The target is a Clan AA aspartic protease from Sulfolobaceae.

Target sequence: MRIRAKINDLEDWFTIDTGFSGEIMVNYEIFDKIPFPTFNAGFVCITENECYAAFGKISTLRILGNEINTVVLWIPQLDENLIGEGALIKLGLVINYKDLNVLDP

Starting nanobody (VHH), numbered sequentially along the chain: EVQLVESGGGLVQPGGSLRLSCAASRFTMSVIYLYWVRQAPGKGLEWVSEIFPTTGETKYPDSVKGRFTISRDNAKNTLYLQMNSLRPEDTAVYYCAALVVDFDEGRRYYSAYRGQGTLVTVSS

Predicted structure:
Amino acid sequence: MRIRAKINDLEDWFTIDTGFSGEIMVNYEIFDKIPFPTFNAGFVCITENECYAAFGKISTLRILGNEINTVVLWIPQLDENLIGEGALIKLGLVINYKDLNVLDP
Amino acid sequence: EVQLVESGGGLVQPGGSLRLSCAASRFTMSVIYLYWVRQAPGKGLEWVSEIFPTTGETKYPDSVKGRFTISRDNAKNTLYLQMNSLRPEDTAVYYCAALVVDFDEGRRYYSAYRGQGTLVTVSS
């Protein structure tokens, strides 16, 4: 399942991944263009046994007209656009499994 | 929960100075970085300073380097931004921000907190 999300001034497709423990992950193309300082996020685990070195920035995140400030991660070995359930919860959004979309209730 | 309240904004002439303050209700204790960010009308957030609490190191983008100074008073739980040689392009709402790490059941969680902002207008 994919959704459009806007990171600062950039909009792209993101995969919803309920196994991802963070709020949002981006590829390098998006990460590099965020005008904020990079910090070392340490190792971030996608599963119990699958952990990677990660870098972070702070950015705005906008989905379906809802906006938050959040930590955005870049994991070079994965280099993917992912949204975890934590981000959907903070935005007040829900997954509709019947129609396979995301709703703003 | 970290609550952040900015103050010290206002109208200032080009070349002038202002000192912004950010009061925290509690500085507990997983704060990794403290930042000032700004948002000019119609633009996204722009980072303007950071301080690393553990080392005291500071960083600035080229747009403000040499003009802005971030500092912290731990005894007062207060973060400051000294802005000198202000220019019209520095006009923005300025926010104090904190990056916090928490651990829950061995998993690492990052949270970003931001105050409501204080307006700085640099105009003749």

All structures and effects described here come from computation, not from experiment.

What happens when the binder takes Y35V+L99I, in CDR1 and CDR3?

Prediction: The pair is computed to be unfavorable, and the starting design remains the baseline. The mutations remove an aromatic ring and introduce β-branched side chains. Neither design can be placed reliably on the target, so contacts cannot explain the result.

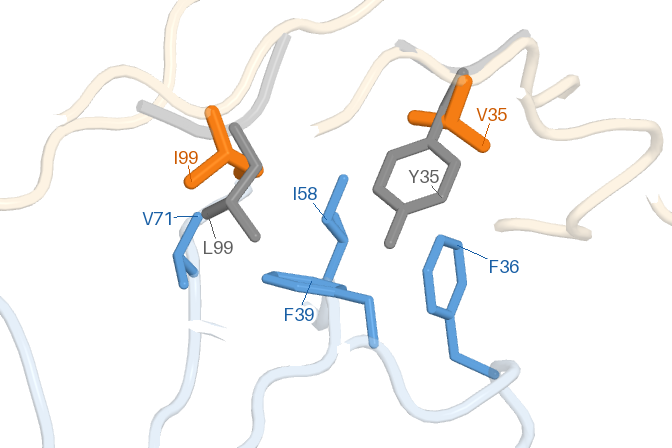
Y35V+L99I near target F36, F39, I58 and V71, with the old binder overlaid on the new pose, old side chains gray, new ones orange and target residues blue. Here and below, any dashes link polar atoms that lie close in one sampled model; a bond that most other predictions lack is treated as absent in the text.

How does the CDR3 pair L99F+R107T fare?

Prediction: The modelled interaction gets weaker, and the baseline stands. This variant enlarges a hydrophobic side chain and removes a positive charge. Its placement is still uncertain, and neither mutation can be singled out.

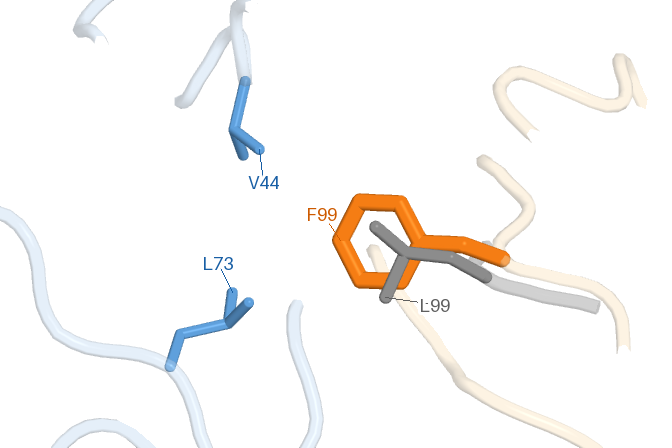
L99F with target V44 and L73, the old binder overlaid on the new pose.

What does E50Y do in CDR2?

Prediction: It is predicted to be roughly neutral and is not kept. Exchanging the acid for an aromatic ring leaves the binder without a well-defined position on the target.

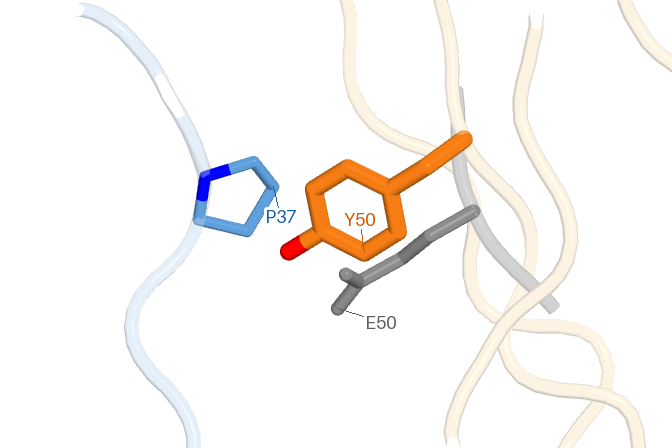
E50Y beside target P37.

What is the effect of R108T in CDR3?

Prediction: The modelled interaction stays about the same, as does the baseline. Neither the long, charged arginine nor the short, neutral threonine gives a dependable binding geometry.

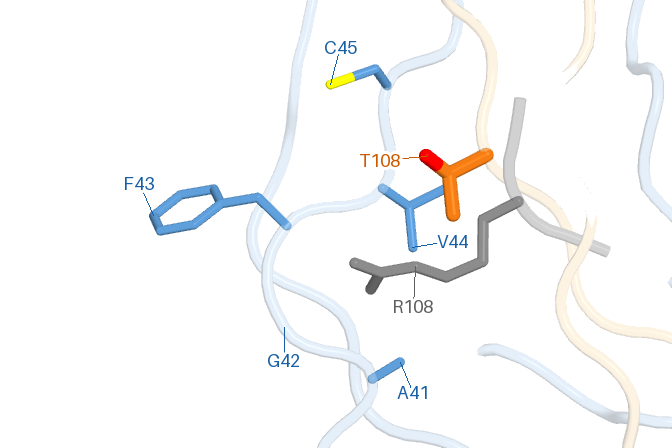
R108T with target A41, G42, F43, V44 and C45.

What follows from D102Y+R107G, both in CDR3?

Prediction: The pair is predicted to be beneficial and becomes the baseline. The binder now has a credible placement, yet neither Y102 nor G107 touches the target consistently. The effect may be indirect, through the shape or charge distribution of the loop, and this variant alone cannot tell which mutation is responsible.

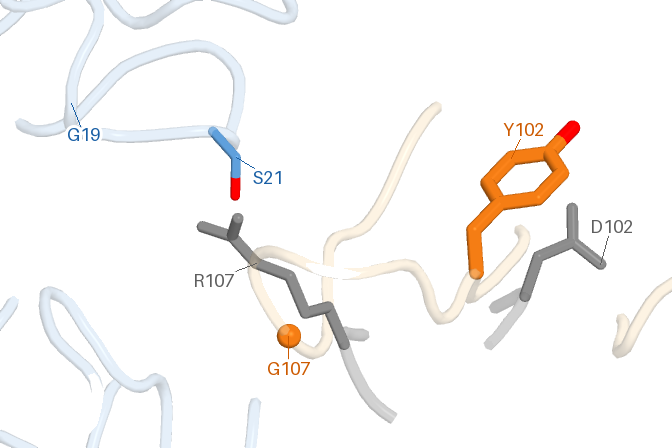
D102Y+R107G with target G19 and S21.

How does the complex respond to Y35R in CDR1?

Prediction: The mutation is predicted to destabilize it greatly, so Y35 stays. In the baseline, this tyrosine rests against target F36 and I58. With arginine the binder has no reliable placement, probably because a charged group is poorly suited to that hydrophobic patch.

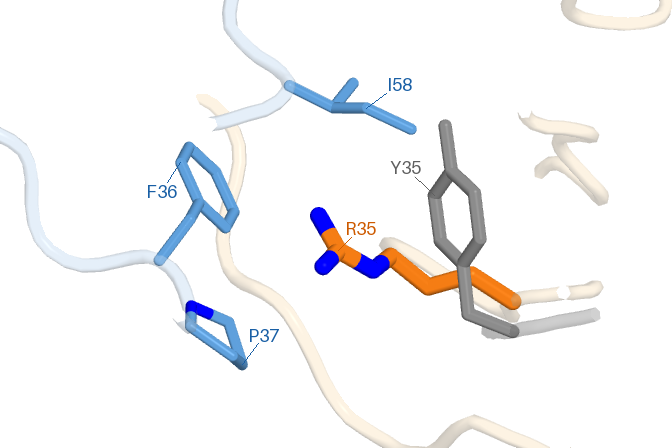
Y35R with target F36, P37 and I58.

What does S111T change in CDR3?

Prediction: The modelled interaction gets stronger, and T111 is carried forward. Serine and threonine both hydrogen-bond to target E23 and K90, so the partners alone do not explain the gain. Threonine keeps the hydroxyl and adds a methyl branch, which may help hold it in a suitable orientation.

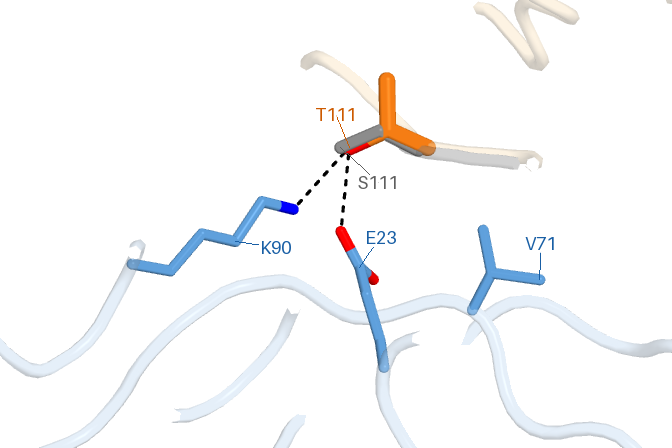
S111T with target E23, V71 and K90.

What about T111N at the same position?

Prediction: It is computed to be highly unfavorable and is dropped. Where threonine bonds to target E23 and K90, asparagine leaves the whole binding geometry uncertain. Its amide can form hydrogen bonds too, but presumably has an unsuitable reach and shape for this site.

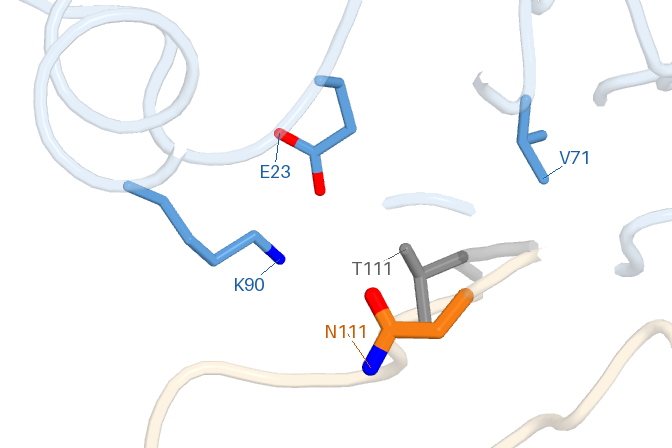
T111N beside target E23, V71 and K90.

How does T111R compare with the baseline?

Prediction: The modelled interaction gets much weaker, and T111 remains. Arginine might in principle pair with target E23, but no dependable complex emerges. It is far longer than threonine and would bring positive charge near target K90, either of which could account for the loss.

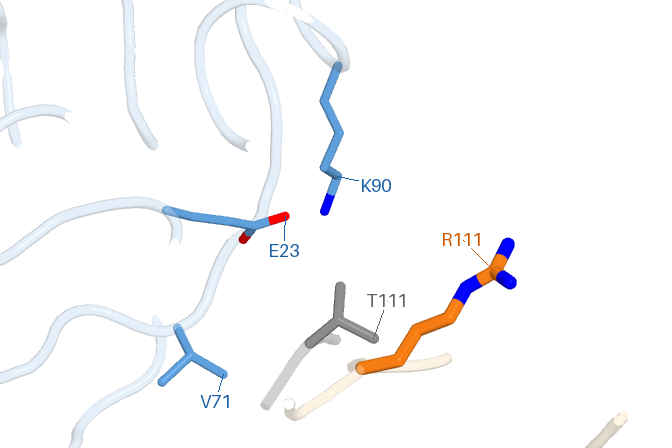
T111R near target E23, V71 and K90.

And what does T111H do?

Prediction: Histidine is predicted to be strongly deleterious and is not adopted. The threonine's bonds to target E23 and K90 again give way to an ill-defined arrangement. Taken with asparagine and arginine, this suggests that polarity is not enough and that the site prefers a compact hydroxyl side chain.

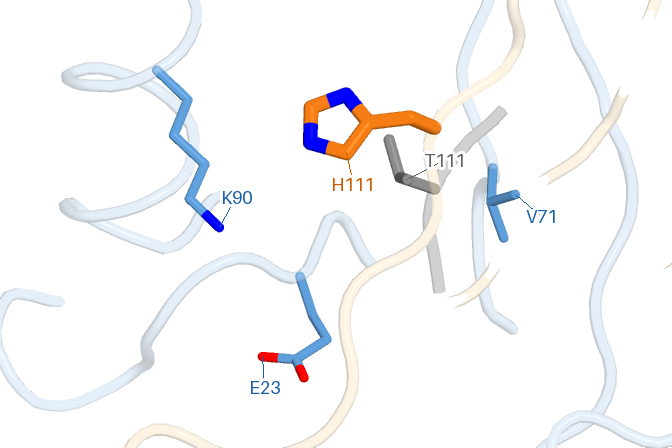
T111H shown with target E23, V71 and K90.

What happens when G107R restores the starting residue in CDR3?

Prediction: The reversal is predicted to stabilize the complex and joins the baseline. Glycine has no lasting contact, whereas arginine brushes target S21, T47 and E48. Elsewhere, binder V37 now meets target F36, and binder Y109 settles against target S21 and G22, so a better-seated binder may underlie the gain. The result also suggests that D102Y supplies the benefit of the earlier pair, although it is never tested alone.

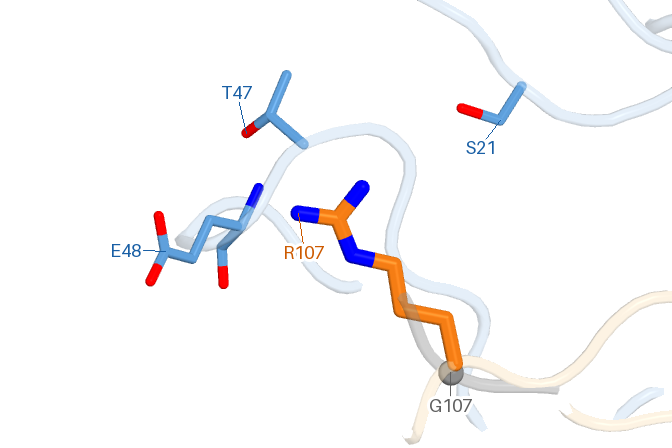
G107R with target S21, T47 and E48.

What is the effect of T111A on this baseline?

Prediction: It is computed to be very unfavorable, and threonine is retained. Alanine loses the hydrogen bonds to target E23 and K90 and only grazes target V71. Binder R108 also loses its bond to the target A41 backbone, the binder A112 backbone releases target K90, and binder Y109 leaves target G22. New packing of binder L45 against target F36 and T60 does not compensate. Small size alone therefore seems insufficient without the hydroxyl.

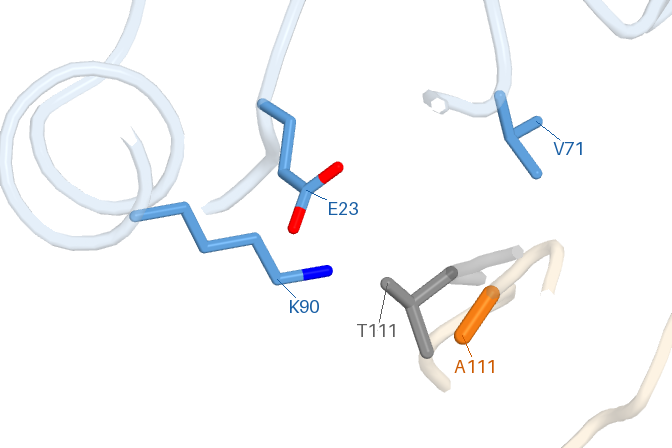
T111A with target E23, V71 and K90.

How does the combination T111A+A112F behave?

Prediction: It is predicted to be about neutral, so the baseline is unchanged. A111 again lacks the bonds to target E23 and K90. F112 keeps the contact that A112 makes with target I58 and adds target N69, but loses the backbone bond to K90. Binder R107 gains a hydrogen bond to target S21, while binder Y35 and L99 leave target I58 and binder Y109 leaves target S21. Compared with T111A alone, A112F recovers a large loss, perhaps by substituting packing for polar contacts. Its effect alongside T111 is untested.

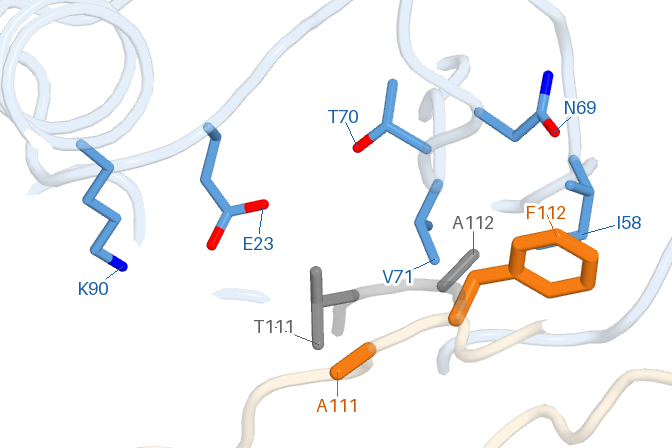
T111A+A112F with target E23, I58, N69, T70, V71 and K90.

What does R108W do in CDR3?

Prediction: The modelled interaction gets far weaker, and R108 stays. The arginine hydrogen-bonds to the backbone of target A41, whereas the tryptophan variant cannot be positioned with confidence. Since R108T is neutral, bulk may matter more than the lost charge, though that comparison comes from a binder with no settled placement.

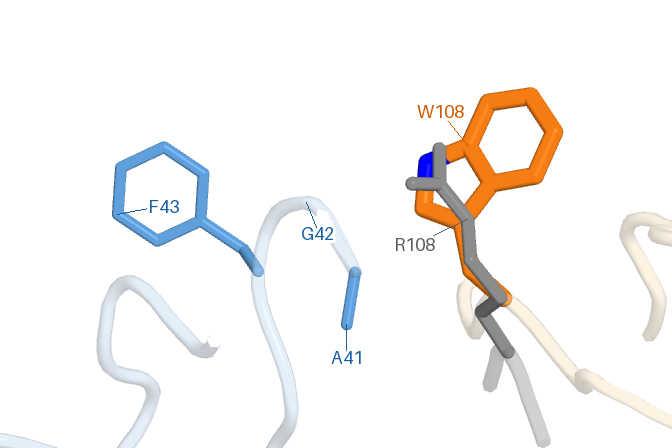
R108W with target A41, G42 and F43.

How does A112Q fare in CDR3?

Prediction: It is predicted to destabilize the complex severely and is set aside. Alanine lies against target I58 while its backbone bonds to target K90, and with glutamine no trustworthy arrangement remains. The larger phenylalanine is accommodated, at least next to A111, so a polar amide facing I58 is a likelier problem than size alone.

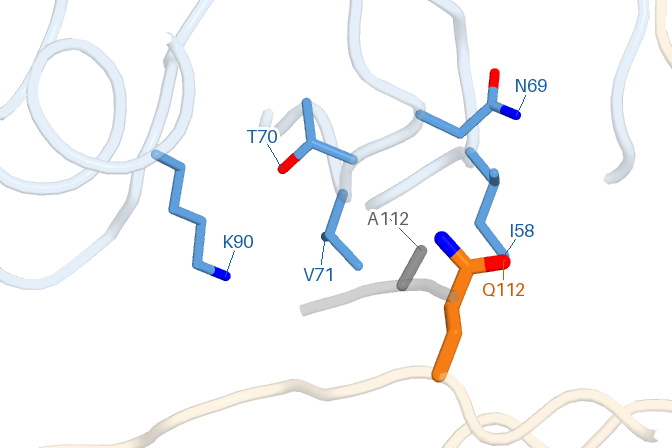
A112Q with target I58, N69, T70, V71 and K90.

What comes of Y35P in CDR1?

Prediction: Proline is computed to be strongly unfavorable, and the baseline holds. Like tyrosine, it contacts target F36 and I58, and binder L45 even gains contact with target T60, so the contacts do not explain the drop. Proline offers less surface and lacks a backbone NH, which could loosen the packing or disturb the local fold.

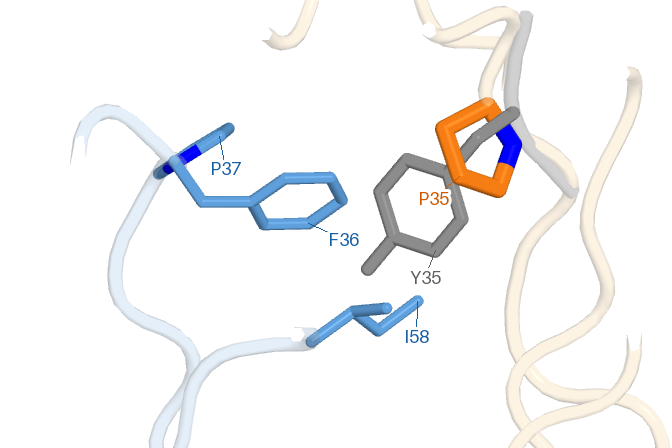
Y35P with target F36, P37 and I58.

What is the effect of E50M in CDR2?

Prediction: The mutation is predicted to be deleterious, so E50 is kept. Glutamate only skims target P37, while methionine packs against both F36 and P37. Binder Y33 also gains target F36 and I58, and binder R107 bonds to target S21. However, binder V37 loses target F36, and binder R114 loses its hydrogen bond to target N69. The added hydrophobic contact appears to shift the interface at a net cost.

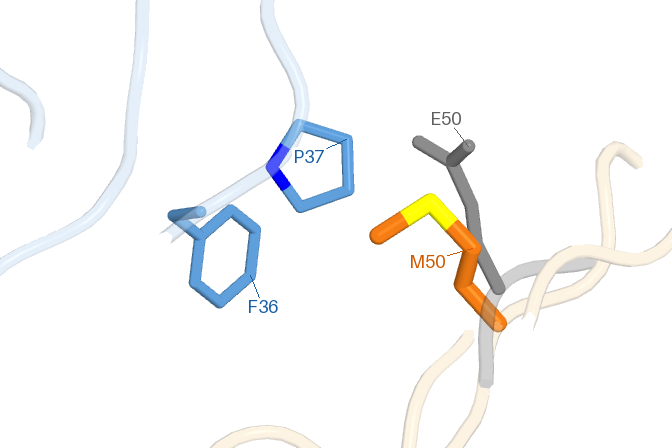
E50M with target F36 and P37.

What does Y109N do in CDR3?

Prediction: The modelled interaction gets stronger, and N109 enters the baseline. Tyrosine simply leans on target S21 and G22, whereas asparagine hydrogen-bonds to S21 and to the G22 backbone. Binder R107 also gains a bond to the backbone of target I46. A small amide plausibly matches this polar target loop better than a large ring does.

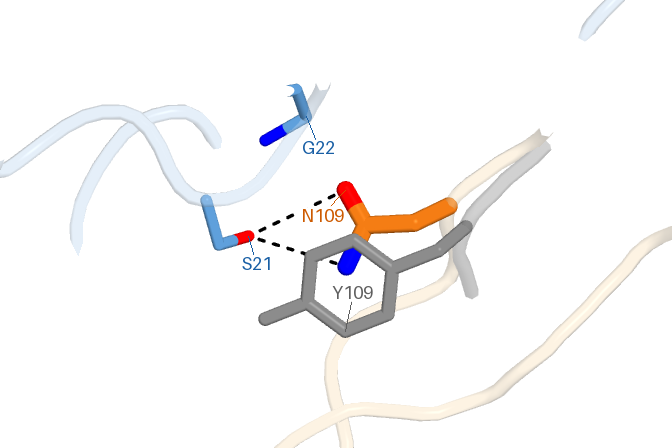
Y109N with target S21 and G22.

The best design overall is D102Y+Y109N+S111T. Its computed interaction is much stronger than that of the starting nanobody, and its interface is predicted with moderate confidence.

Final sequence: EVQLVESGGGLVQPGGSLRLSCAASRFTMSVIYLYWVRQAPGKGLEWVSEIFPTTGETKYPDSVKGRFTISRDNAKNTLYLQMNSLRPEDTAVYYCAALVVYFDEGRRNYTAYRGQGTLVTVSS

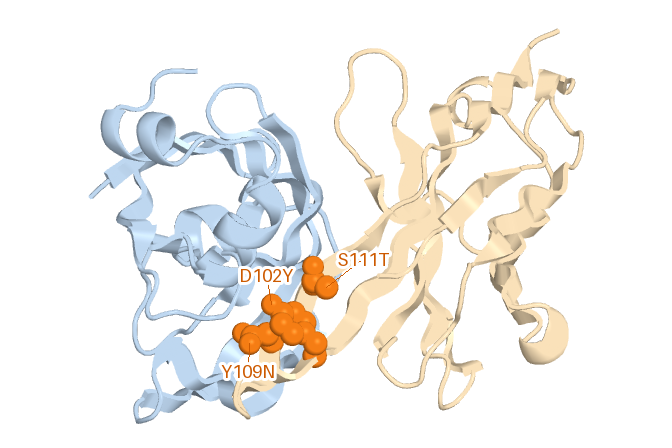
The whole final complex, with the target pale blue, the binder pale orange and the side chains that differ from the start as orange spheres.

The predictions favor a binder that covers the target's hydrophobic surface at F36, P37, F39 and I58 with aromatic or aliphatic side chains, here Y35, W47, L99 and A112. Binder Y110 extends this cover over target F39, A41 and V71 and bonds to the A41 backbone. From the binder framework, L45 meets target T60 and R114 hydrogen-bonds to target N69. The roles of L45, W47, Y110 and R114 rest on modelled contacts alone.

At the polar sites, the predictions favor short hydrogen-bonding side chains: threonine at binder position 111 for target E23 and K90, and asparagine at 109 for target S21 and G22. Arginine is preferred to glycine at 107, where it reaches the backbone of target G19 and I46 and lies against C45. Tyrosine at 102 appears to help indirectly. Binder D104 sits near the like charge of target E85, a possible strain that no variant examines.

In the binder, the predictions argue against arginine or proline at 35, methionine at 50, tryptophan at 108 and glutamine at 112. At 111, they disfavor larger polar residues, as well as removing the hydroxyl without a compensating change such as A112F.